Scientist: The starting design is a nanobody against a PaaI family thioesterase from Cellvibrionales, each chain numbered sequentially. How does it sit?

Target: MMNPESFNKDDQDNLPGLLGIKVLEVGKSRLVAKLDVTRKHMAINGYLHAGSVISLADSSAGYGCMANLPEDATGFTTIEIKSNLLGTVTKGTVRCVASCIHSGRTTQIWECEVISEDSKKMLAKFSCTQLILYR

Nanobody: QVQLVESGGGLVQAGGSLRLSCAASGSIPSVNIMGWYRQAPGKQRELVAAITVDGTTKYADSVKGRFTISRDNAKNTVYLQMNSLKPGDTAVYYCNLRLFRGSIVDRYWGQGTQVTVSS

Computed backbone of the complex, before any changes:
């Protein structure tokens, strides 16, 4: 299976790296990532910005798709994202579990649960559709 | 640009051993898979072995127990140790690199190195 640290290294200078997103586990049809909340993740109201949560989930689903691509695929592109924001935090670690709920030849559907590590509170439910590309 | 340079092929008696090497150069993301394929005359190219950065391996059934794939991540180099060679292993062996640039997968092939196993 692909190494979590390879994902982290490759994106350290891109948006996931800017936000401190770290892949922790790469499994079969499952990926776990986290971020440690800082002031730069917050909205002006003092709560975690929705974009920080969505970025964590989107990155996790994208990495999951990368690790689960058909052997003959040339890539994928995200064609749909939906997120329900259900809670918030002001500090601590936020964990995302991405699960592949459908893996066909031309599409994959990934769902993410975003939770506070400390309180176990659900912060978001996220779903996306990846269109799988071929030559 | 990524380039793959293979070495180590040649002529060997049945039962003998060879070690193939393939060095990848250029801008190579850390998420990648290196491997070896082979193609005998008149046959389709087939997977021999593949290895991930973390060392997870996959082998064709016809080579399990005889061939060992390994890699040196610092040098971006993959090796294929081929033991107990048989005439049926005669083929051109190609190094393969599959690398992941986010949502884009790039594939590179070496020029091939001939392995000939005499009876």
């Amino acid at each position: 299976m692909m190494n979590p640290e390879s994902f982290n290294k490759d994106d350290q200078d891109n948006l996931p790296g800017l936000l401190g997103i770290k892949v922790l586990e790469v499994g079969k049809s499952r990926l776990v990532a986290k971020l440690d909340v800082t002031r730069k993740h917050m909205a002006i109201n003092g709560y975690l910005h929705a974009g920080s949560v969505i970025s964590l989930a989107d990155s996790s689903a994208g990495y999951g798709c990368m690790a689960n691509l058909p052997e003959d695929a040339t890539g994928f592109t995200t064609i749909e994202i939906k997120s329900n924001l259900l809670g918030t935090v002001t500090k601590g670690t936020v964990r995302c579990v991405a699960s592949c709920i459908h893996s066909g030849r031309t599409t994959q559907i990934w769902e993410c649960e975003v939770i506070s590590e400390d309180s176990k509170k659900m912060l978001a439910k996220f779903s996306c559709t990846q269109l799988i590309l071929y030559r | 640009q990524v380039q793959l340079v293979e070495s180590g092929g040649g002529l060997v008696q049945a039962g003998g051993s060879l070690r193939l090497s393939c060095a990848a150069s250029g801008s190579i993301p850390s998420v990648n898979i290196m491997g070896w394929y082979r193609q005998a005359p008149g046959k389709q190219r087939e997977l021999v072995a593949a290895i991930t950065v973390d060392g997870t391996t996959k082998y064709a059934d016809s080579v399990k127990g005889r061939f060992t794939i390994s890699r040196d991540n610092a040098k971006n180099t993959v090796y294929l140790q081929m033991n107990s060679l048989k005439p049926g292993d005669t083929a051109v062996y190609y190094c393969n690199l599959r690398l992941f640039r986010g949502s884009i997968v790039d594939r590179y092939w070496g020029q091939g190195t001939q392995v000939t196993v005499s009876s």

Colleague: Every structure and binding effect here is computed, not measured. The nanobody's CDR1 and CDR2 meet the target's N-terminal residues and the helix carrying S6, F7 and D10. CDR3 pairs backbone to backbone with target strand residues T74 and F76, and reaches the loop around E71.

Scientist: The first candidate changes binder P to T at position 29, in CDR1, where proline grazes target D10. What happens?

Colleague: It is a better predicted binder and becomes the best design so far. Threonine also only grazes D10, so contacts don't explain the gain. Removing proline may relax the loop.

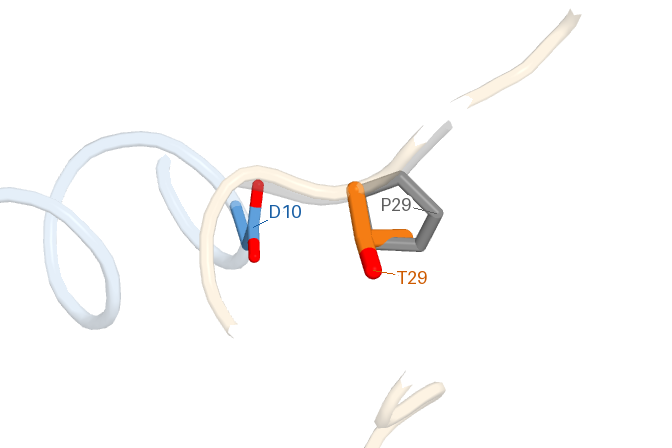
P to T at position 29 beside target D10, with the old side chain gray, the new one orange and target residues blue. These views use one predicted model apiece and draw its polar contacts as dashes; the description keeps to bonds found in a majority of the models.

Scientist: What about I to V at position 33, T to F at 56 and I to T at 104? I33 rests against target M2, T56 hydrogen-bonds to M1's backbone, and I104 brushes T74 and G75.

Colleague: The set is computed to be unfavorable. V33 has no lasting contact, F56 trades the hydrogen bond for packing on M1, and T104 stays peripheral. Either lost interaction could matter.

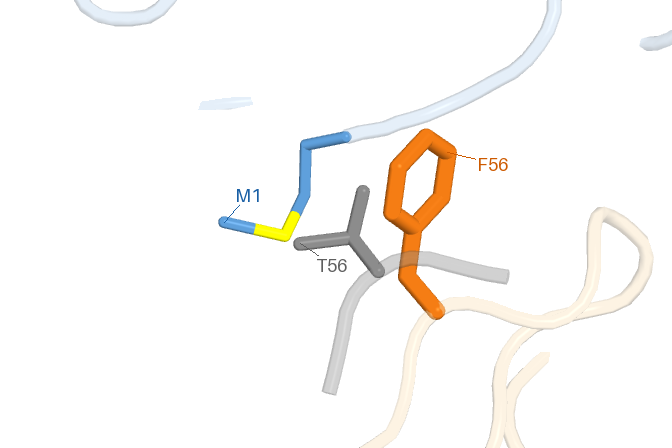
T to F at position 56, with target M1.

Scientist: And S to R at position 30? This CDR1 serine lies against target S6 and hydrogen-bonds to S6 and D10.

Colleague: Predicted binding is about the same, so serine stays. Arginine packs along S6, K9 and D10 and forms a salt bridge with D10, but loses the backbone bond to S6. The exchanges may cancel.

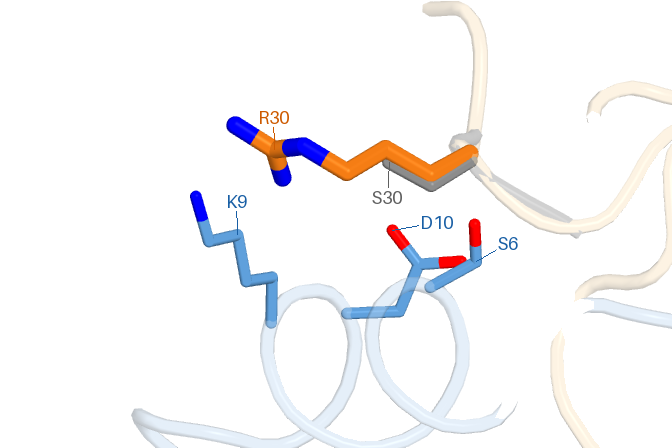
S to R at position 30, with target S6, K9 and D10.

Scientist: In CDR3, R107 hydrogen-bonds to target E71's backbone. How does R to K at position 107 fare?

Colleague: The predicted effect is neutral, and it isn't kept. Lysine retains the charge and that bond, so either side chain seems adequate.

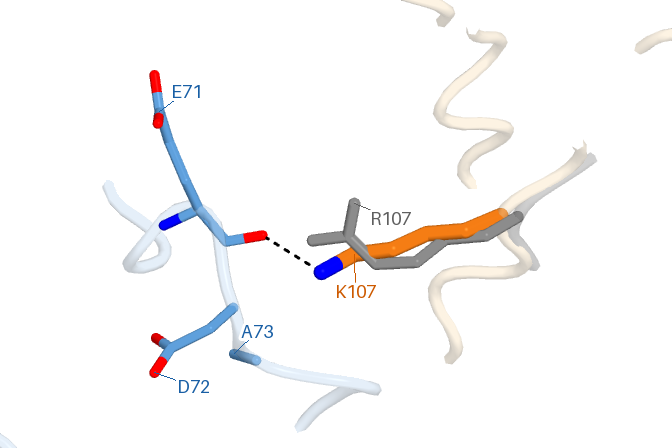
R to K at position 107, with target E71, D72 and A73.

Scientist: Consider F to Y at position 100, where the CDR3 ring lies against target M2 and M66.

Colleague: There is no real predicted change, so phenylalanine remains. Tyrosine touches both methionines, suggesting the ring is what counts. Nearby, binder R98 replaces K58 in a salt bridge with E71, and a little packing is lost.

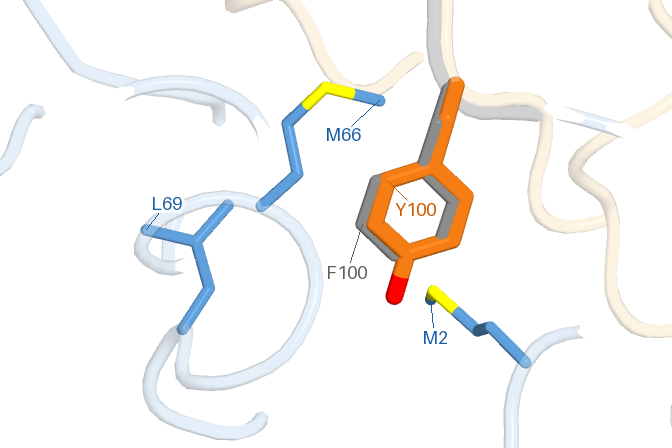
F to Y at position 100, with target M2, M66 and L69.

Scientist: Binder V105 sits against target T74, and their backbones hydrogen-bond. What does V to Y at position 105 do?

Colleague: It brings a large predicted loss, with no reliable placement on the target. A bulky ring probably can't fit where the backbones come so close.

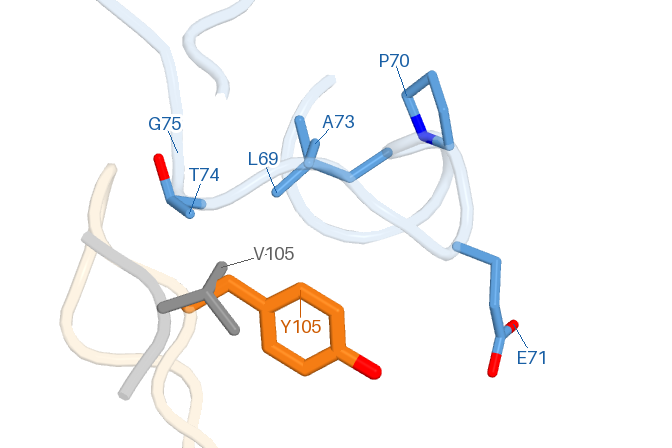
V to Y at position 105, with target L69, P70, E71, A73, T74 and G75.

Scientist: And V to W at position 105, replacing that same valine against T74?

Colleague: That candidate is far less likely to bind, by the model, and its position is uncertain too. Tryptophan is larger still, which fits the crowding explanation. Valine stays.

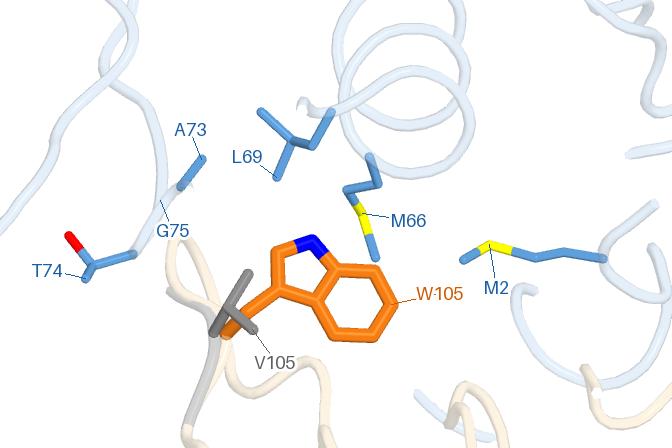
V to W at position 105, laid onto the earlier design's pose, with target M2, M66, L69, A73, T74 and G75.

Scientist: Take T to P at position 29, V to P at 31 and I to L at 104. T29 and I104 hardly touch the target, while V31 packs against M2, S6 and F7 and bonds to D10 through its backbone.

Colleague: The predicted effect is strongly negative, and no dependable complex emerges. Proline lacks a backbone NH, so P31 might break the D10 bond, but the three mutations can't be separated.

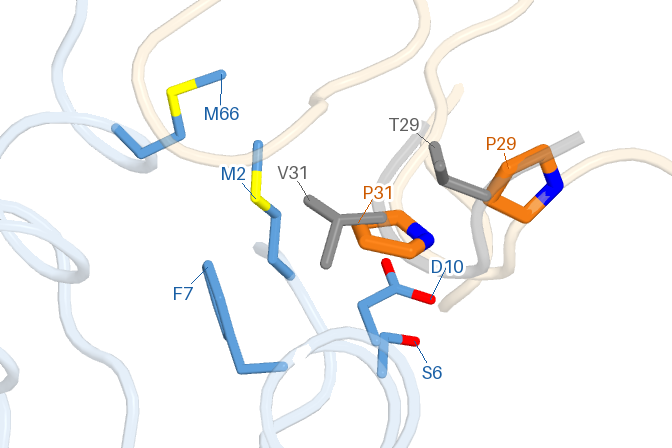
V to P at position 31 and T to P at 29, with target M2, S6, F7, D10 and M66.

Scientist: What about V to L at position 31 alone, in that spot against M2, S6 and F7?

Colleague: It is a poorer predicted binder. Leucine keeps valine's contacts, but binder I33 loses M2, F100 loses M66, and R98 stops packing against E71. The longer side chain may push its neighbors away.

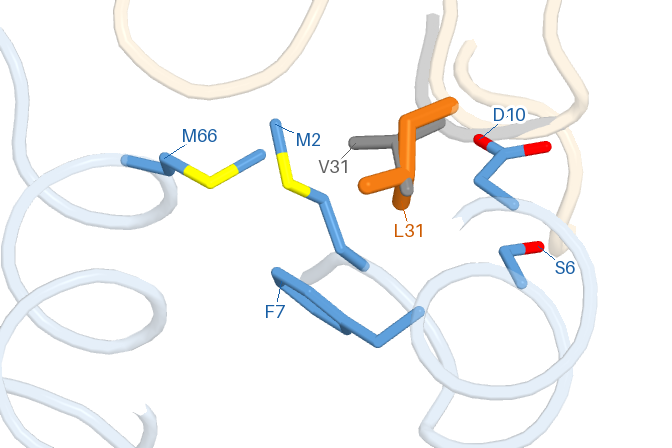
V to L at position 31, with target M2, S6, F7, D10 and M66.

Scientist: How does V to A at position 105 go, given valine's packing and backbone bond with T74?

Colleague: It is a predicted gain, carried forward alongside T29. Alanine keeps the bond without the packing. Binder R98 gains hydrogen bonds to the backbone of P70 and A73, and T29 settles against D10, though I33, K58 and F100 each lose a contact. Given the aromatic results, a small side chain plausibly lets CDR3 seat more closely.

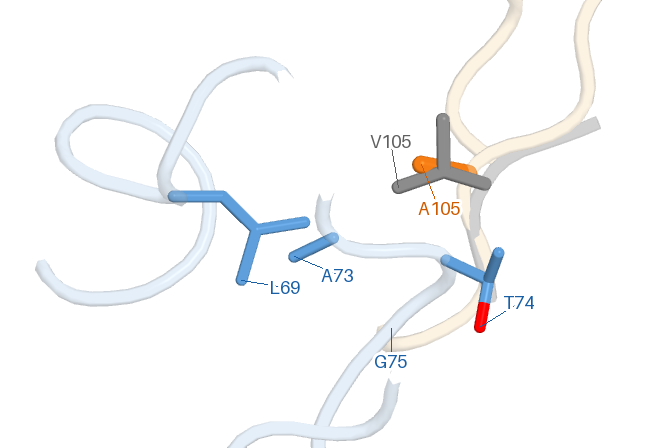
V to A at position 105, with target L69, A73, T74 and G75.

Scientist: Now S to P at position 30, R to L at 98 and R to P at 107. S30 bonds to target S6 and D10, and both arginines engage E71's charge and the backbone of its loop.

Colleague: This is computed to be highly unfavorable, with no trustworthy binding arrangement. Removing so many polar interactions could explain it, as could the prolines distorting the loops.

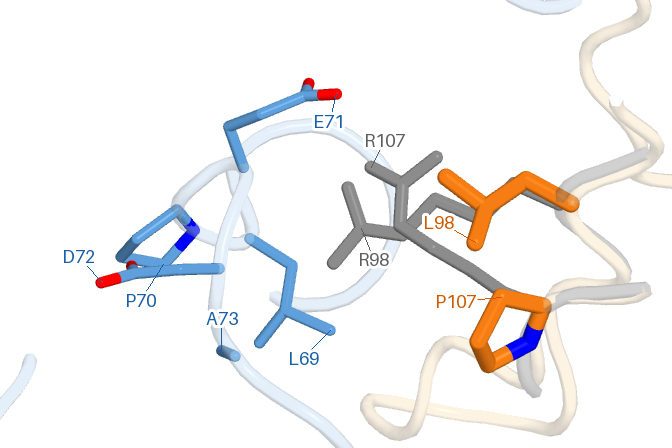
R to L at position 98 and R to P at 107, laid onto the earlier design's pose, with target L69, P70, E71, D72 and A73.

Scientist: What about S to R at position 30, V to D at 53 and I to L at 104? S30 bonds to S6 and D10, V53 in CDR2 skims S6, and I104 brushes T74 and G75.

Colleague: The predicted effect is positive, and all three join the best design so far. R30 forms its salt bridge with D10. D53 packs against M2 and N3 and hydrogen-bonds to S6 and N3's backbone, while L104 stays peripheral. Binder I33, T52 and D54 also gain contacts with M1 or M2. Since R30 alone was neutral earlier, D53 is a plausible contributor, but no candidate isolates it.

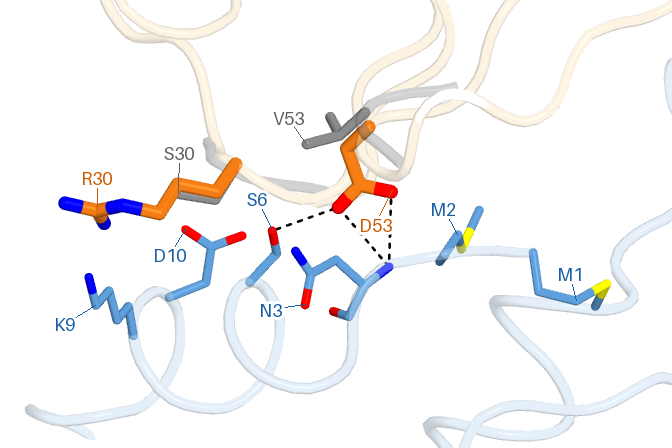
S to R at position 30 and V to D at 53, with target M1, M2, N3, S6, K9 and D10.

Scientist: In CDR3, S103 touches target F76 and bonds to its backbone through both backbone and hydroxyl. What does S to L at position 103 do?

Colleague: It makes a much poorer predicted binder. Leucine keeps the backbone pairing and packs against F76 and T77, but can't supply the hydroxyl's bond, which apparently matters more than added packing.

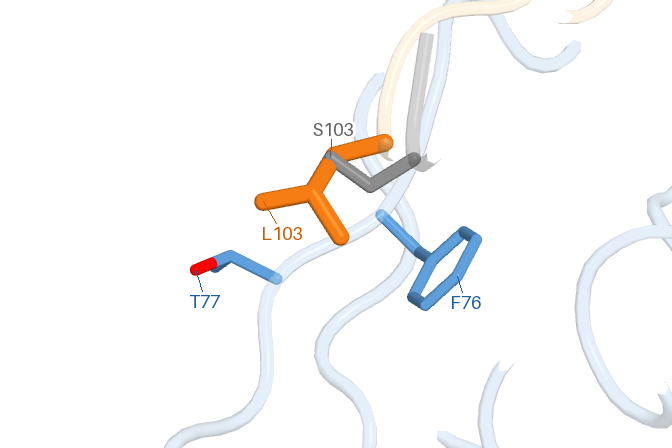
S to L at position 103, with target F76 and T77.

Scientist: And R to K at position 30, where arginine lies along S6 and K9 and pairs with D10?

Colleague: The predicted loss is large, and the model can't place this candidate with confidence. Positive charge alone seems insufficient. Serine served here earlier, though, so a lost arginine contact doesn't readily explain the drop.

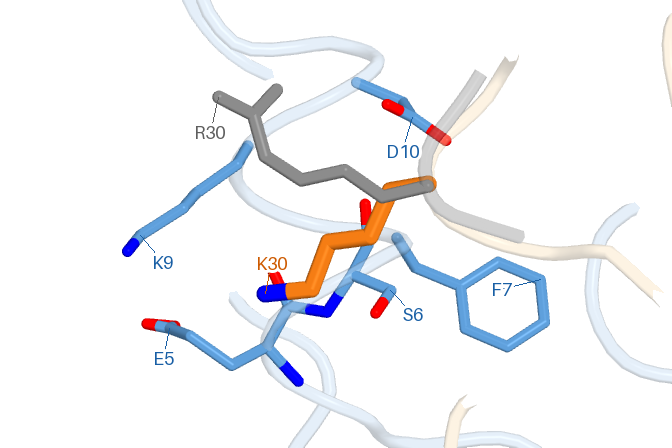
R to K at position 30, laid onto the earlier design's pose, with target E5, S6, F7, K9 and D10.

Scientist: What about S to D at position 103, replacing the serine that bonds to F76's backbone?

Colleague: By the model, it is much less likely to bind. Aspartate keeps the backbone pairing and packing but, like leucine, loses the side-chain bond, probably because it can't donate one. Binder A105 gains packing on T74, while I33 and D53 lose theirs near the target's N-terminus.

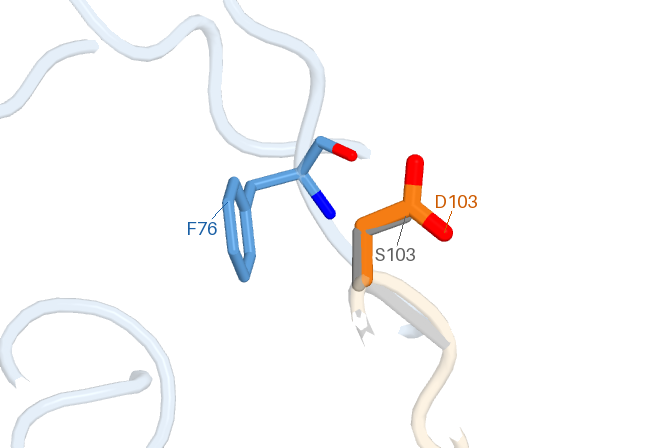
S to D at position 103, with target F76.

Scientist: Which design is best overall?

Colleague: The one carrying T29, R30, D53, L104 and A105. It is a far better predicted binder than the start, with a confidently modelled interface.

Its sequence: QVQLVESGGGLVQAGGSLRLSCAASGSITRVNIMGWYRQAPGKQRELVAAITDDGTTKYADSVKGRFTISRDNAKNTVYLQMNSLKPGDTAVYYCNLRLFRGSLADRYWGQGTQVTVSS

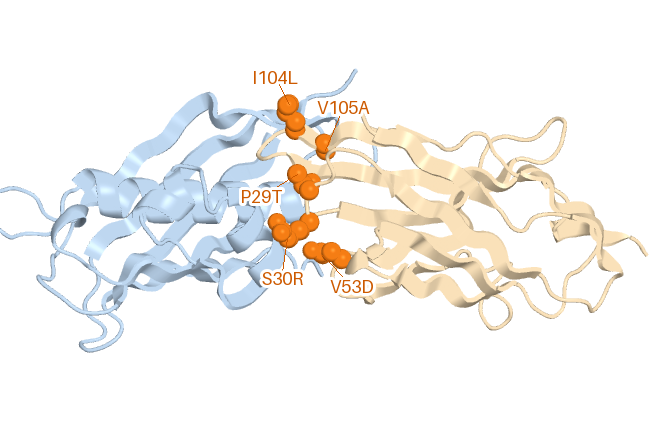
The whole final complex, with the target pale blue, the binder pale orange and side chains that differ from the start as orange spheres.

Scientist: So what does this target want from a binder?

Colleague: The predictions favor backbone pairing with target T74 and F76, using a small residue at binder position 105 and serine's hydroxyl at 103. Around target M2, they favor compact V31, I33 and an aromatic ring at 100. Polar CDR2 residues, including D53 and T56, hold the N-terminal stretch, and R98 with a positive residue at 107 holds the E71 loop. Facing D10, they favor threonine over proline at 29, and arginine or serine at 30.

They disfavor aromatics at 105, leucine or aspartate at 103, leucine at 31 and lysine at 30. New prolines in the contact loops also look risky, though they appear only alongside other mutations.